# Editing a nanobody against a fungal PH domain-containing protein

Target sequence: MLYNALIRTHHITSRKKVSALKRAADTHNCFVLLRSGGCPGIMYVESRDMNSVESWVDVVRNLRYKDFQLVSRPGAIIRDDQPGESKPDRRPQSSDIPTLPHVGLSEVESVKEFGSIMEQRGIWQWWRKGMGYLS

Starting nanobody (VHH) sequence: QVQLVESGGALVQPGGSLRLSCAASGFTVSDYDMRWYRQAPGKEREWVAGMSVIFDFISYEDSVKGRFTISRDDARNTVYLQMNSLKPEDTAVYYCNVLKDGNYWGQGTQVTVSS

Backbone model:
């Protein structure tokens, strides 16, 4: 079972704070993607353990990013529905299970790149809801 | 010392193909997320393609999906962008990018798609 969370901030530009988040990802065995360098700042965290996601989010809180919002609270990963299904069957098949990410932190400067990664991870609808793009 | 050197940009007719290269030094390309960006005159630089190490997959901007392919050669420490079915709107300077302890960019290579 995988768990994730989504955070917005004003921006992510402090290299010192990003280094702290990278060390925290390693310490708590999290897979982290940041949208840095512009507004808004976006943070995605994922782990096999709920406590790990929560611990990483607590590190973000302590770094006091401007306009911090936990826009999707730590919880079990919510996958996209298949086209044409109103209530998809959640039983996994080996072809439906994504490759597990590596522990660590990556950064992108483009919201389009961030969204493309969320889409390829099968969490596009969850991502759009968290960011408010679904209104 | 991190350095990225792009090459392979040229003038090509619509429908043609080019392969861009990004030779990297000062780090190992397989350890970091590698990206291609492009910038047309008077436009902001835009993301084109990327390889994610953490999430172990490749992603593309919508307008290039199915036409462009990012790849790498670990033995040569080089990243490629294969560009097929080129269109005039692909005309731009193409940049290679890595984000380590900061953003690093190459000098760029000019791609011109014109009759």
């Amino acid at each position: 079972m995988l768990y994730n969370a989504l955070i917005r901030t004003h921006h992510i530009t402090s290299r010192k704070k990003v280094s702290a988040l990278k060390r925290a990802a390693d310490t708590h065995n999290c897979f982290v993607l940041l949208r840095s360098g512009g507004c808004p700042g976006i943070m995605y965290v994922e782990s096999r353990d709920m406590n790990s996601v929560e611990s990483w989010v607590d590190v973000v809180r302590n770094l006091r990013y401007k306009d911090f919002q936990l826009v999707s609270r730590p919880g079990a990963i919510i996958r996209d529905d298949q086209p044409g299904e109103s209530k998809p069957d959640r039983r996994p098949q080996s072809s439906d299970i994504p490759t597990l990410p590596h522990v660590g932190l990556s950064e992108v400067e483009s919201v389009k790149e961030f969204g493309s990664i969320m889409e390829q991870r099968g969490i596009w609808q969850w991502w759009r809801k968290g960011m408010g793009y679904l209104s | 010392q991190v350095q990225l050197v792009e090459s392979g940009g040229a003038l090509v007719q619509p429908g043609g193909s080019l392969r861009l290269s990004c030779a990297a030094s000062g780090f190992t390309v397989s350890d970091y997320d590698m990206r291609w960006y492009r910038q047309a005159p008077g436009k902001e630089r835009e993301w084109v393609a990327g390889m994610s190490v953490i999430f172990d997959f490749i992603s593309y901007e919508d307008s290039v999906k199915g036409r462009f392919t990012i790849s790498r050669d670990d033995a040569r420490n080089t990243v490629y962008l294969q560009m097929n079915s080129l269109k005039p709107e692909d005309t731009a300077v193409y940049y290679c990018n890595v984000l380590k302890d900061g953003n690093y960019w190459g000098q760029g290579t000019q791609v011109t798609v014109s009759s």

The target was a PH domain-containing protein from Aspergillaceae, and the sequence shown may be a single domain of it. Residues are numbered sequentially along each chain, not by an antibody scheme. Every structure and binding outcome described here was computed rather than measured.

The target site ran from a loop at His102, along the strand from Gly104 to Val108, and through Glu109 and Ser110 into a helix spanning Lys112 to Arg121. Phe31 and Leu33 on another strand and Arg15 on another helix completed it.

In the starting complex, the binder's CDR1 residues Asp33 and Arg35 engaged the Gly104–Val108 strand, and Arg35 also reached the target's Glu113. Framework Trp47 lay against the start of the target helix, CDR2 spanned strand and helix, and CDR3 met the target's Glu107 and Glu109. Each round was built on and compared with the best design so far, called the reference.

## Round 1: I58L

Modeling suggested that, upon I58L, the binder lost affinity for the target. Ile58 in CDR2 had hydrogen-bonded through its backbone to the target's Gln120, whereas the variant could not be placed reliably. Leucine offers the same backbone groups, so that contact does not explain the loss, although isoleucine's β-branch may have helped hold the chain extended. The starting design remained the reference.

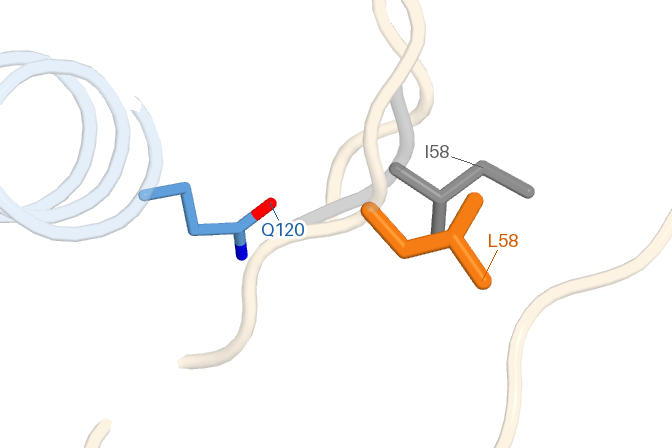
The I58L edit beside the target's Gln120, with the old side chain in gray, the new one in orange and target residues in blue. In every panel, a dashed line is a polar contact in that particular model; the discussion ignores those that don't recur across predictions.

## Round 2: S59M + D101E

The S59M + D101E variant was predicted to bind far less strongly than the reference. Ser59 in CDR2 had grazed the target helix at Glu113, Ser116, Ile117 and Gln120, and Asp101 in CDR3 had only brushed the target's Arg15. No dependable binding mode emerged for the variant. Methionine may have been too large to fit against the helix, but its effect was not separated from that of the longer acid. Both edits were dropped.

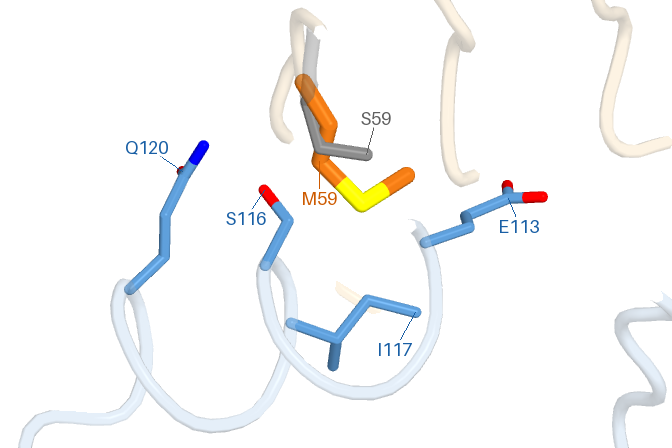
The S59M edit with the target's Glu113, Ser116, Ile117 and Gln120.

## Round 3: S52L + F55G + F57I

Following S52L + F55G + F57I, all in CDR2, the modeled complex was far more stable. Ser52 had made no consistent contact, while Leu52 lightly touched the target's Leu33, Ser106, Val108, Glu113 and Ile117. Phe55 had rested on the target's Val32, Leu33, Tyr44, Pro101, Ile117 and Arg121, whereas Gly55 merely skimmed its His102. Position 57 kept its contact with the target's Ile117 and exchanged Gln120 for Phe31.

The binder's Ile54 also gained contact with the target's Leu105 but lost its backbone hydrogen bond to His102, and the binder's Asp33 lost its bond to Ser106. Removing two aromatic rings may have let the loop settle, with aliphatic side chains facing the hydrophobic surface around the target's Phe31 and Ile117. No single edit could be credited, and the variant became the reference.

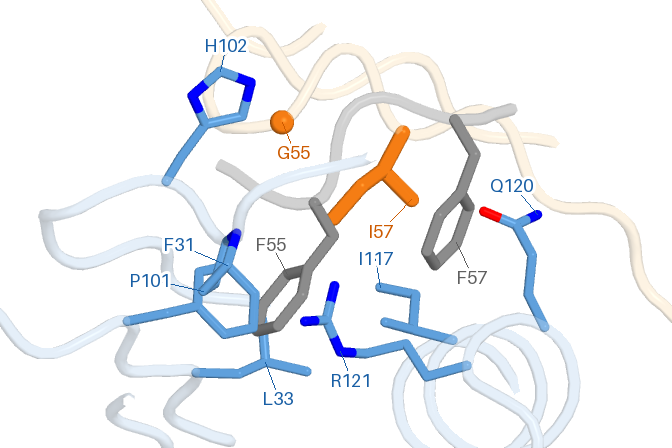
The F55G and F57I edits with the target's Phe31, Leu33, Pro101, His102, Ile117, Gln120 and Arg121.

## Round 4: R35S + I54L + I57A

With R35S + I54L + I57A, modeling suggested a large loss of affinity. The binder's Arg35 had formed a salt bridge with the target's Glu113, hydrogen-bonded to the Glu107 backbone and leaned on Val108. In CDR2, Ile54 had covered the target's Phe31, His102 and Gly104 to Ser106, and Ile57 had met Phe31 and Ile117.

The variant's position on the target was uncertain. Serine removed a charge, leucine reshaped one nonpolar side chain and alanine shortened another, so any of them could have contributed. None was kept.

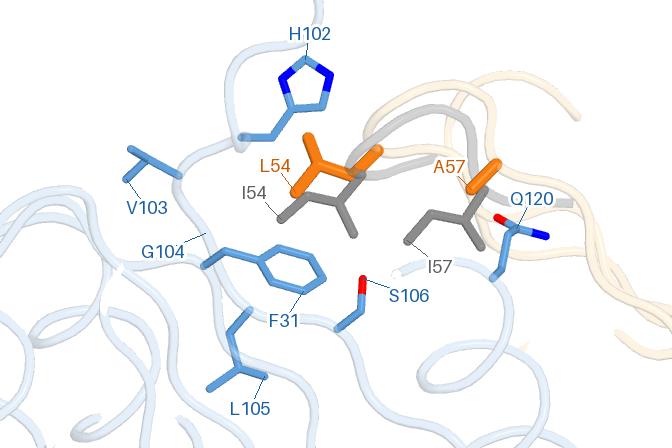
The I54L and I57A edits, overlaid on the reference pose, with the target's Phe31, His102 to Ser106 and Gln120.

## Round 5: G55F + I57F

The G55F + I57F variant was expected to bind much more weakly than the reference. Phe55 contacted the target's Phe31, Leu33, Pro101 and Ile117, a broader surface than glycine had reached. Phe57 shifted from the target's Phe31 back to Gln120 while retaining Ile117, and the binder's Ile54 lost Phe31.

The rings therefore seemed to displace the aliphatic side chains from that target residue. Because the variant retained Leu52, it also indicated that S52L alone did not account for the gain in round 3. The reference was unchanged.

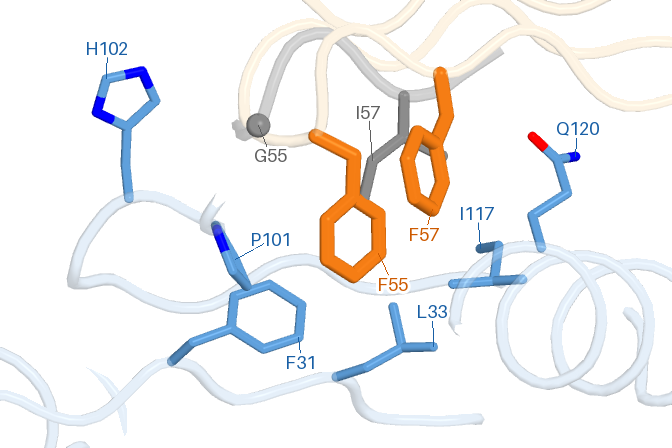
The G55F and I57F edits with the target's Phe31, Leu33, Pro101, His102, Ile117 and Gln120.

## Round 6: R35Q + I57L

After R35Q + I57L, the complex was predicted to be far less stable, and its arrangement was unresolved. Glutamine can donate hydrogen bonds, but it is shorter than the binder's Arg35 and cannot form a salt bridge with the target's Glu113. Leucine at position 57 preserved hydrophobicity but altered the shape presented to the target's Phe31 and Ile117. The lost charge was a plausible, though not isolated, cause. Both edits were discarded.

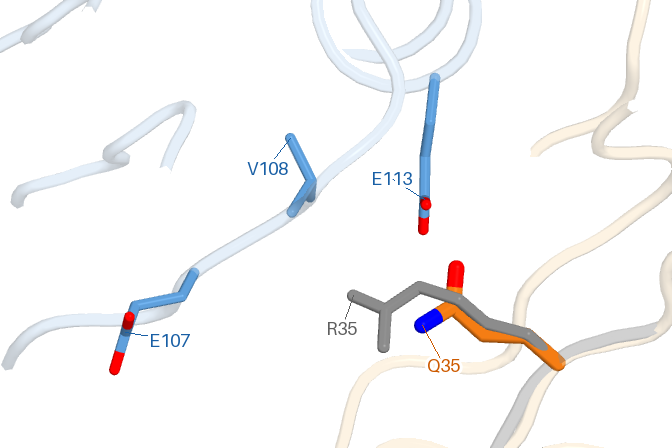
The R35Q edit, overlaid on the reference pose, with the target's Glu107, Val108 and Glu113.

## Round 7: R35I + L52R + S59T

Modeling indicated that R35I + L52R + S59T cost the binder much of its affinity, leaving no reliable placement. Isoleucine removed the polar groups with which Arg35 had bound the target's Glu107 and Glu113. Arg52 put a long, charged side chain where leucine had approached the target's nonpolar Leu33, Val108 and Ile117, and Thr59 added a methyl group beside the target helix. An arginine at position 52 did not rescue this combination, and the reference stood.

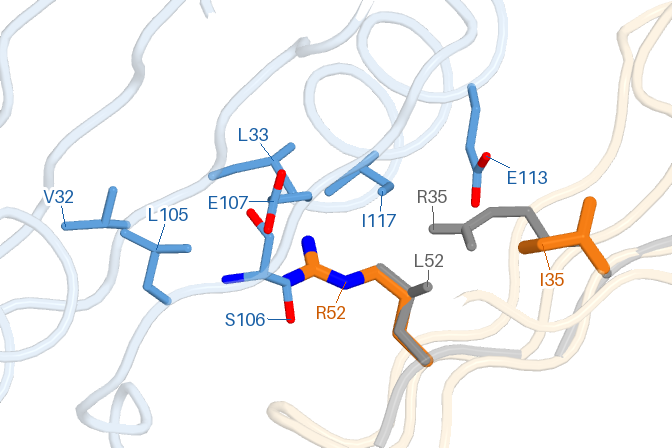
The L52R and R35I edits, overlaid on the reference pose, with the target's Leu33, Ser106, Glu107, Glu113 and Ile117.

## Round 8: R35I

The single R35I variant was predicted to bind far less strongly than the reference, again without a settled binding mode. This edit was thus sufficient for a loss like that in round 7, leaving the effects of L52R and S59T unknown. The binder's Arg35 had linked the target's strand, at the Glu107 backbone, to its helix, at Glu113. A short hydrocarbon can satisfy neither polar group, which probably explained the result. Arg35 was retained.

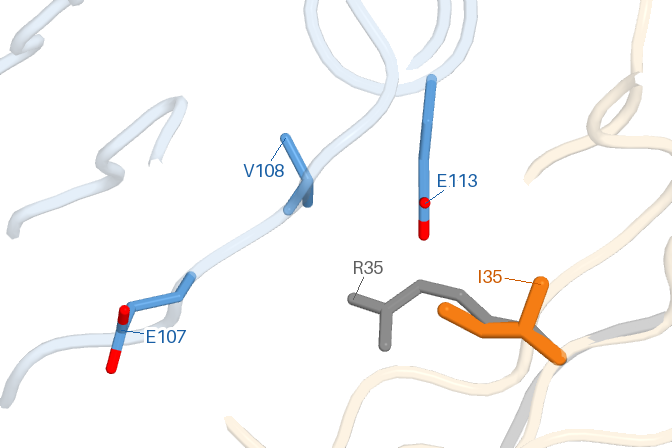
The R35I edit, overlaid on the reference pose, with the target's Glu107, Val108 and Glu113.

## Round 9: G55Y

Following G55Y, the computed complex was much less stable. The binder's Gly55 had made only glancing contact with the target's His102, and the tyrosine variant could not be positioned with confidence. Together with round 5, this suggested that an aromatic ring here crowded the interface or prevented a loop conformation open to glycine. Gly55 stayed in the reference.

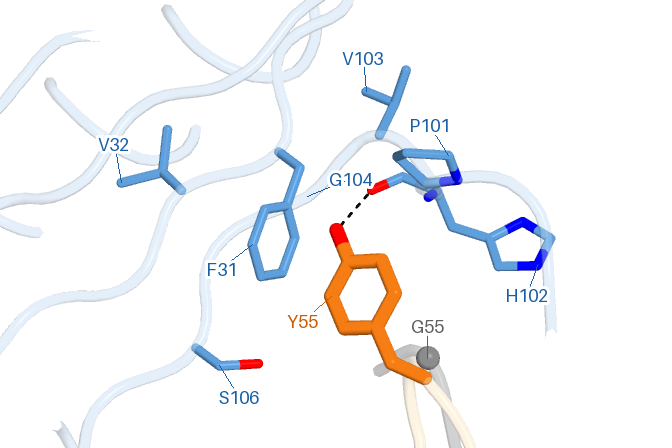
The G55Y edit with the target's Phe31, Val32, Pro101, His102, Val103, Gly104 and Ser106.

## Round 10: I54V + N103S

Modeling suggested that, upon I54V + N103S, the binder gained affinity. Val54 kept contact with the target's Phe31, His102 and Gly104 but no longer reached Leu105 or Ser106. In CDR3, Ser103 preserved the hydrogen bond that asparagine had made to the target's Glu109, and the binder's Leu99 newly rested against that glutamate.

Both edits trimmed a side chain while conserving its character, perhaps allowing a closer fit, but their contributions were not separated. Both were carried into the new reference.

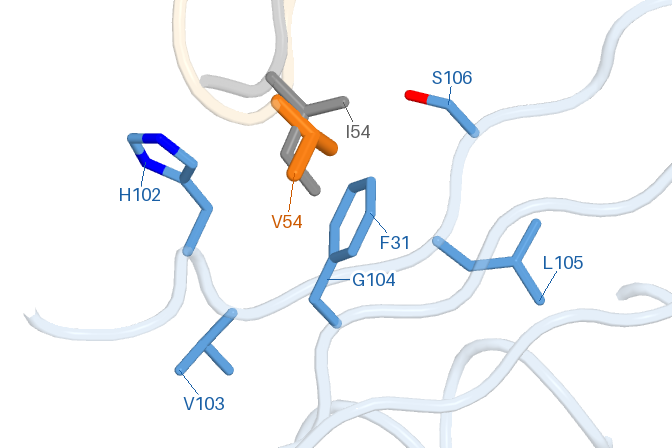
The I54V edit with the target's Phe31 and His102 to Ser106.

## Round 11: R35M

The R35M variant was expected to bind far more weakly than the reference and had no well-defined position on the target. Methionine approximates arginine's long, flexible stem but lacks the guanidinium group that had bonded to the target's Glu107 backbone and paired with Glu113. The result pointed to charge and hydrogen bonding, beyond length alone, as the requirement at binder position 35. The edit was dropped.

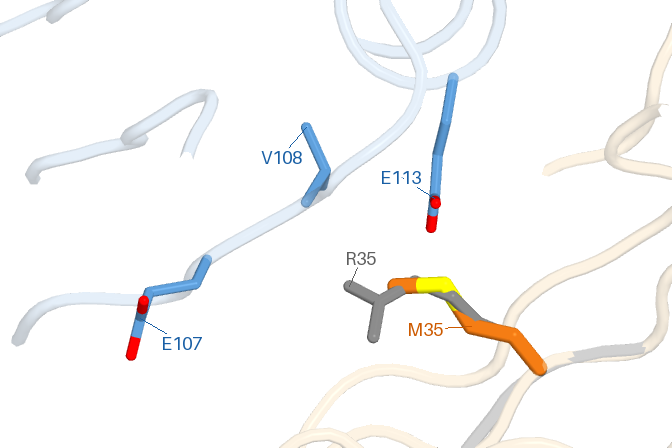
The R35M edit, overlaid on the reference pose, with the target's Glu107, Val108 and Glu113.

## Round 12: D101I

After D101I, the modeled complex was about equally stable. Like the aspartate it replaced in CDR3, Ile101 only brushed the target's Arg15. Exchanging an acid for a hydrocarbon made little difference, suggesting that attraction between these two residues had contributed little. The reference kept Asp101.

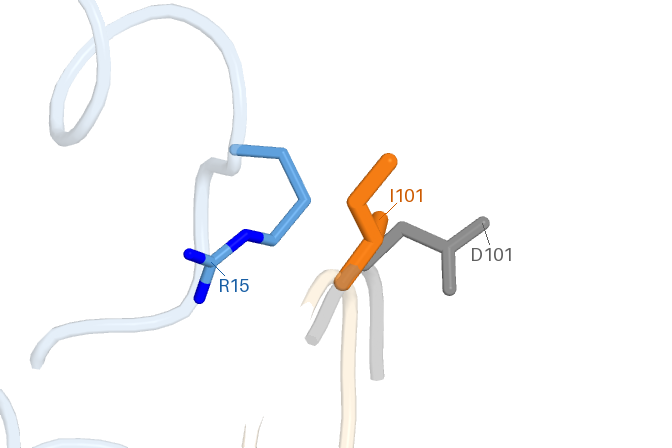
The D101I edit with the target's Arg15.

## Round 13: D56G

With D56G, modeling suggested a gain in affinity. Neither aspartate nor glycine at this CDR2 position made a persistent contact with the target. Nearby, the backbone of the binder's Val54 gained a hydrogen bond to the target's Ser106, while the binder's Arg35 lost its packing against Glu113 but kept the salt bridge.

The benefit therefore appeared indirect. A second consecutive glycine may have let the loop turn more easily toward the target strand, and removing a negative charge may also have helped. This variant became the reference.

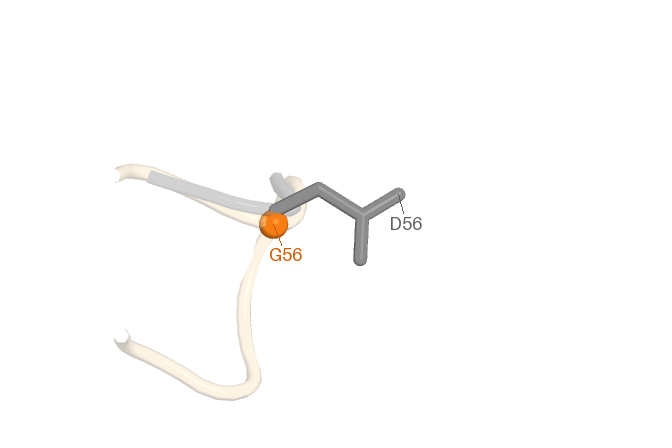
The D56G edit, with no target residue close enough to be drawn.

## Round 14: D33S + R35F + L52F

The D33S + R35F + L52F variant was predicted to bind far less strongly than the reference. By this stage, the binder's Asp33 hydrogen-bonded to the target's Ser106 and Glu107 backbone, Arg35 held Glu107 and Glu113, and Leu52 sat against Ser106 and Ile117.

The variant yielded no trustworthy complex. Losing Arg35 could have sufficed, given the single replacements at that position, so the effects of the shorter Ser33 and bulkier Phe52 remained unknown. None of the edits was kept.

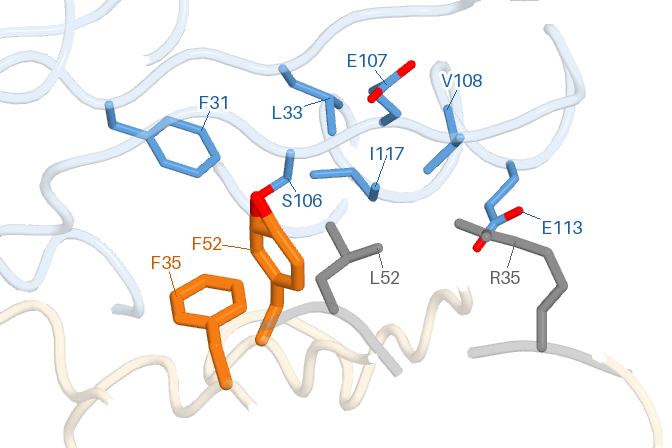
The L52F and R35F edits with the target's Phe31, Leu33, Ser106, Glu107, Val108, Glu113 and Ile117.

## Round 15: V54T + S103R

Following V54T + S103R, the complex was predicted to be far less stable. The binder's Thr54 still touched the target's Phe31, His102 and Gly104, but it lost the contact with Leu105 that valine made in the reference, and its side chain replaced the backbone in bonding to Ser106. The binder's Arg103 formed a salt bridge with the target's Glu109, which also gained a hydrogen bond from framework Tyr37. The binder's Arg35 regained packing against Glu113.

Meanwhile, the binder's Leu99 lost the target's Val108 and Glu109, and Trp47 lost Ser110. The new polar interactions apparently did not offset the disturbed packing, although neither edit could be singled out. Both were discarded.

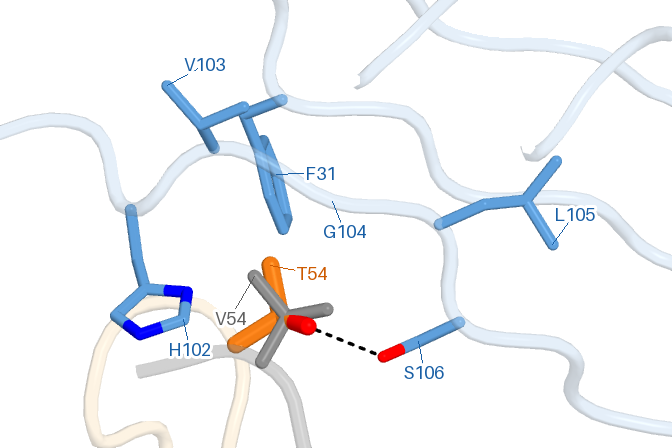
The V54T edit with the target's Phe31 and His102 to Ser106.

## The resulting design

The best design was that of round 13, carrying S52L + I54V + F55G + D56G + F57I + N103S. It was predicted to bind far more strongly than the starting nanobody, with a confidently modeled interface.

Final sequence: QVQLVESGGALVQPGGSLRLSCAASGFTVSDYDMRWYRQAPGKEREWVAGMLVVGGIISYEDSVKGRFTISRDDARNTVYLQMNSLKPEDTAVYYCNVLKDGSYWGQGTQVTVSS

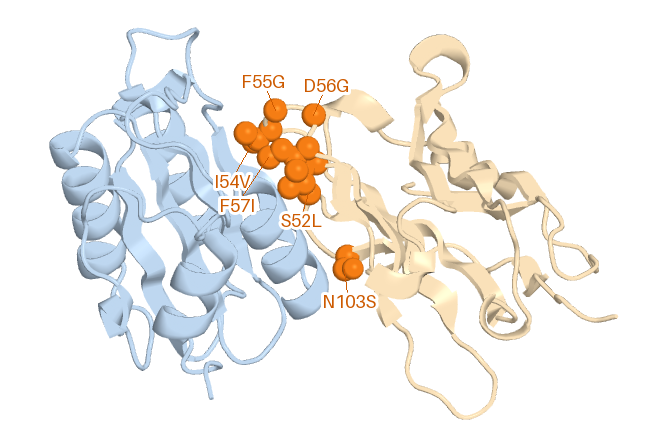
The final complex, with the target in pale blue, the binder in pale orange and the side chains that differ from the start as orange spheres.

## What the predictions favor at this site

The predictions most clearly favored arginine at binder position 35, bridging the target's Glu107 backbone and Glu113. Every variant lacking it fared far worse. Beside it, the binder's Asp33 supplied hydrogen bonds to the target's Ser106 and Glu107.

In CDR2, the favored combination placed aliphatic side chains against the target's Phe31, Ser106 and Ile117, using Leu52, Val54 and Ile57, with glycines at 55 and 56. Ile58, whose backbone bonded to the target's Gln120, was preferred over leucine. In CDR3, Leu99 covered the target's Glu107 to Glu109, the small Ser103 bonded to Glu109 and the Lys100 backbone bonded to Arg15, while position 101 accepted either aspartate or isoleucine.

The framework also carried contacts that no edit tested. The binder's Trp47 lay against the target's Ser110, Lys112, Glu113 and Ser116, the Tyr60 backbone bonded to Ser116, and Lys65 paired with Glu119, although the binder's Asp62 placed a like charge near that glutamate.

The predictions argued against neutral replacements for Arg35 and aromatic rings at position 55. On evidence from combined edits only, they also disfavored a ring at 57, a larger residue at 59, and a polar residue at 54 paired with a long one at 103. Overall, they favored an arginine anchor beside a compact, aliphatic and glycine-rich CDR2.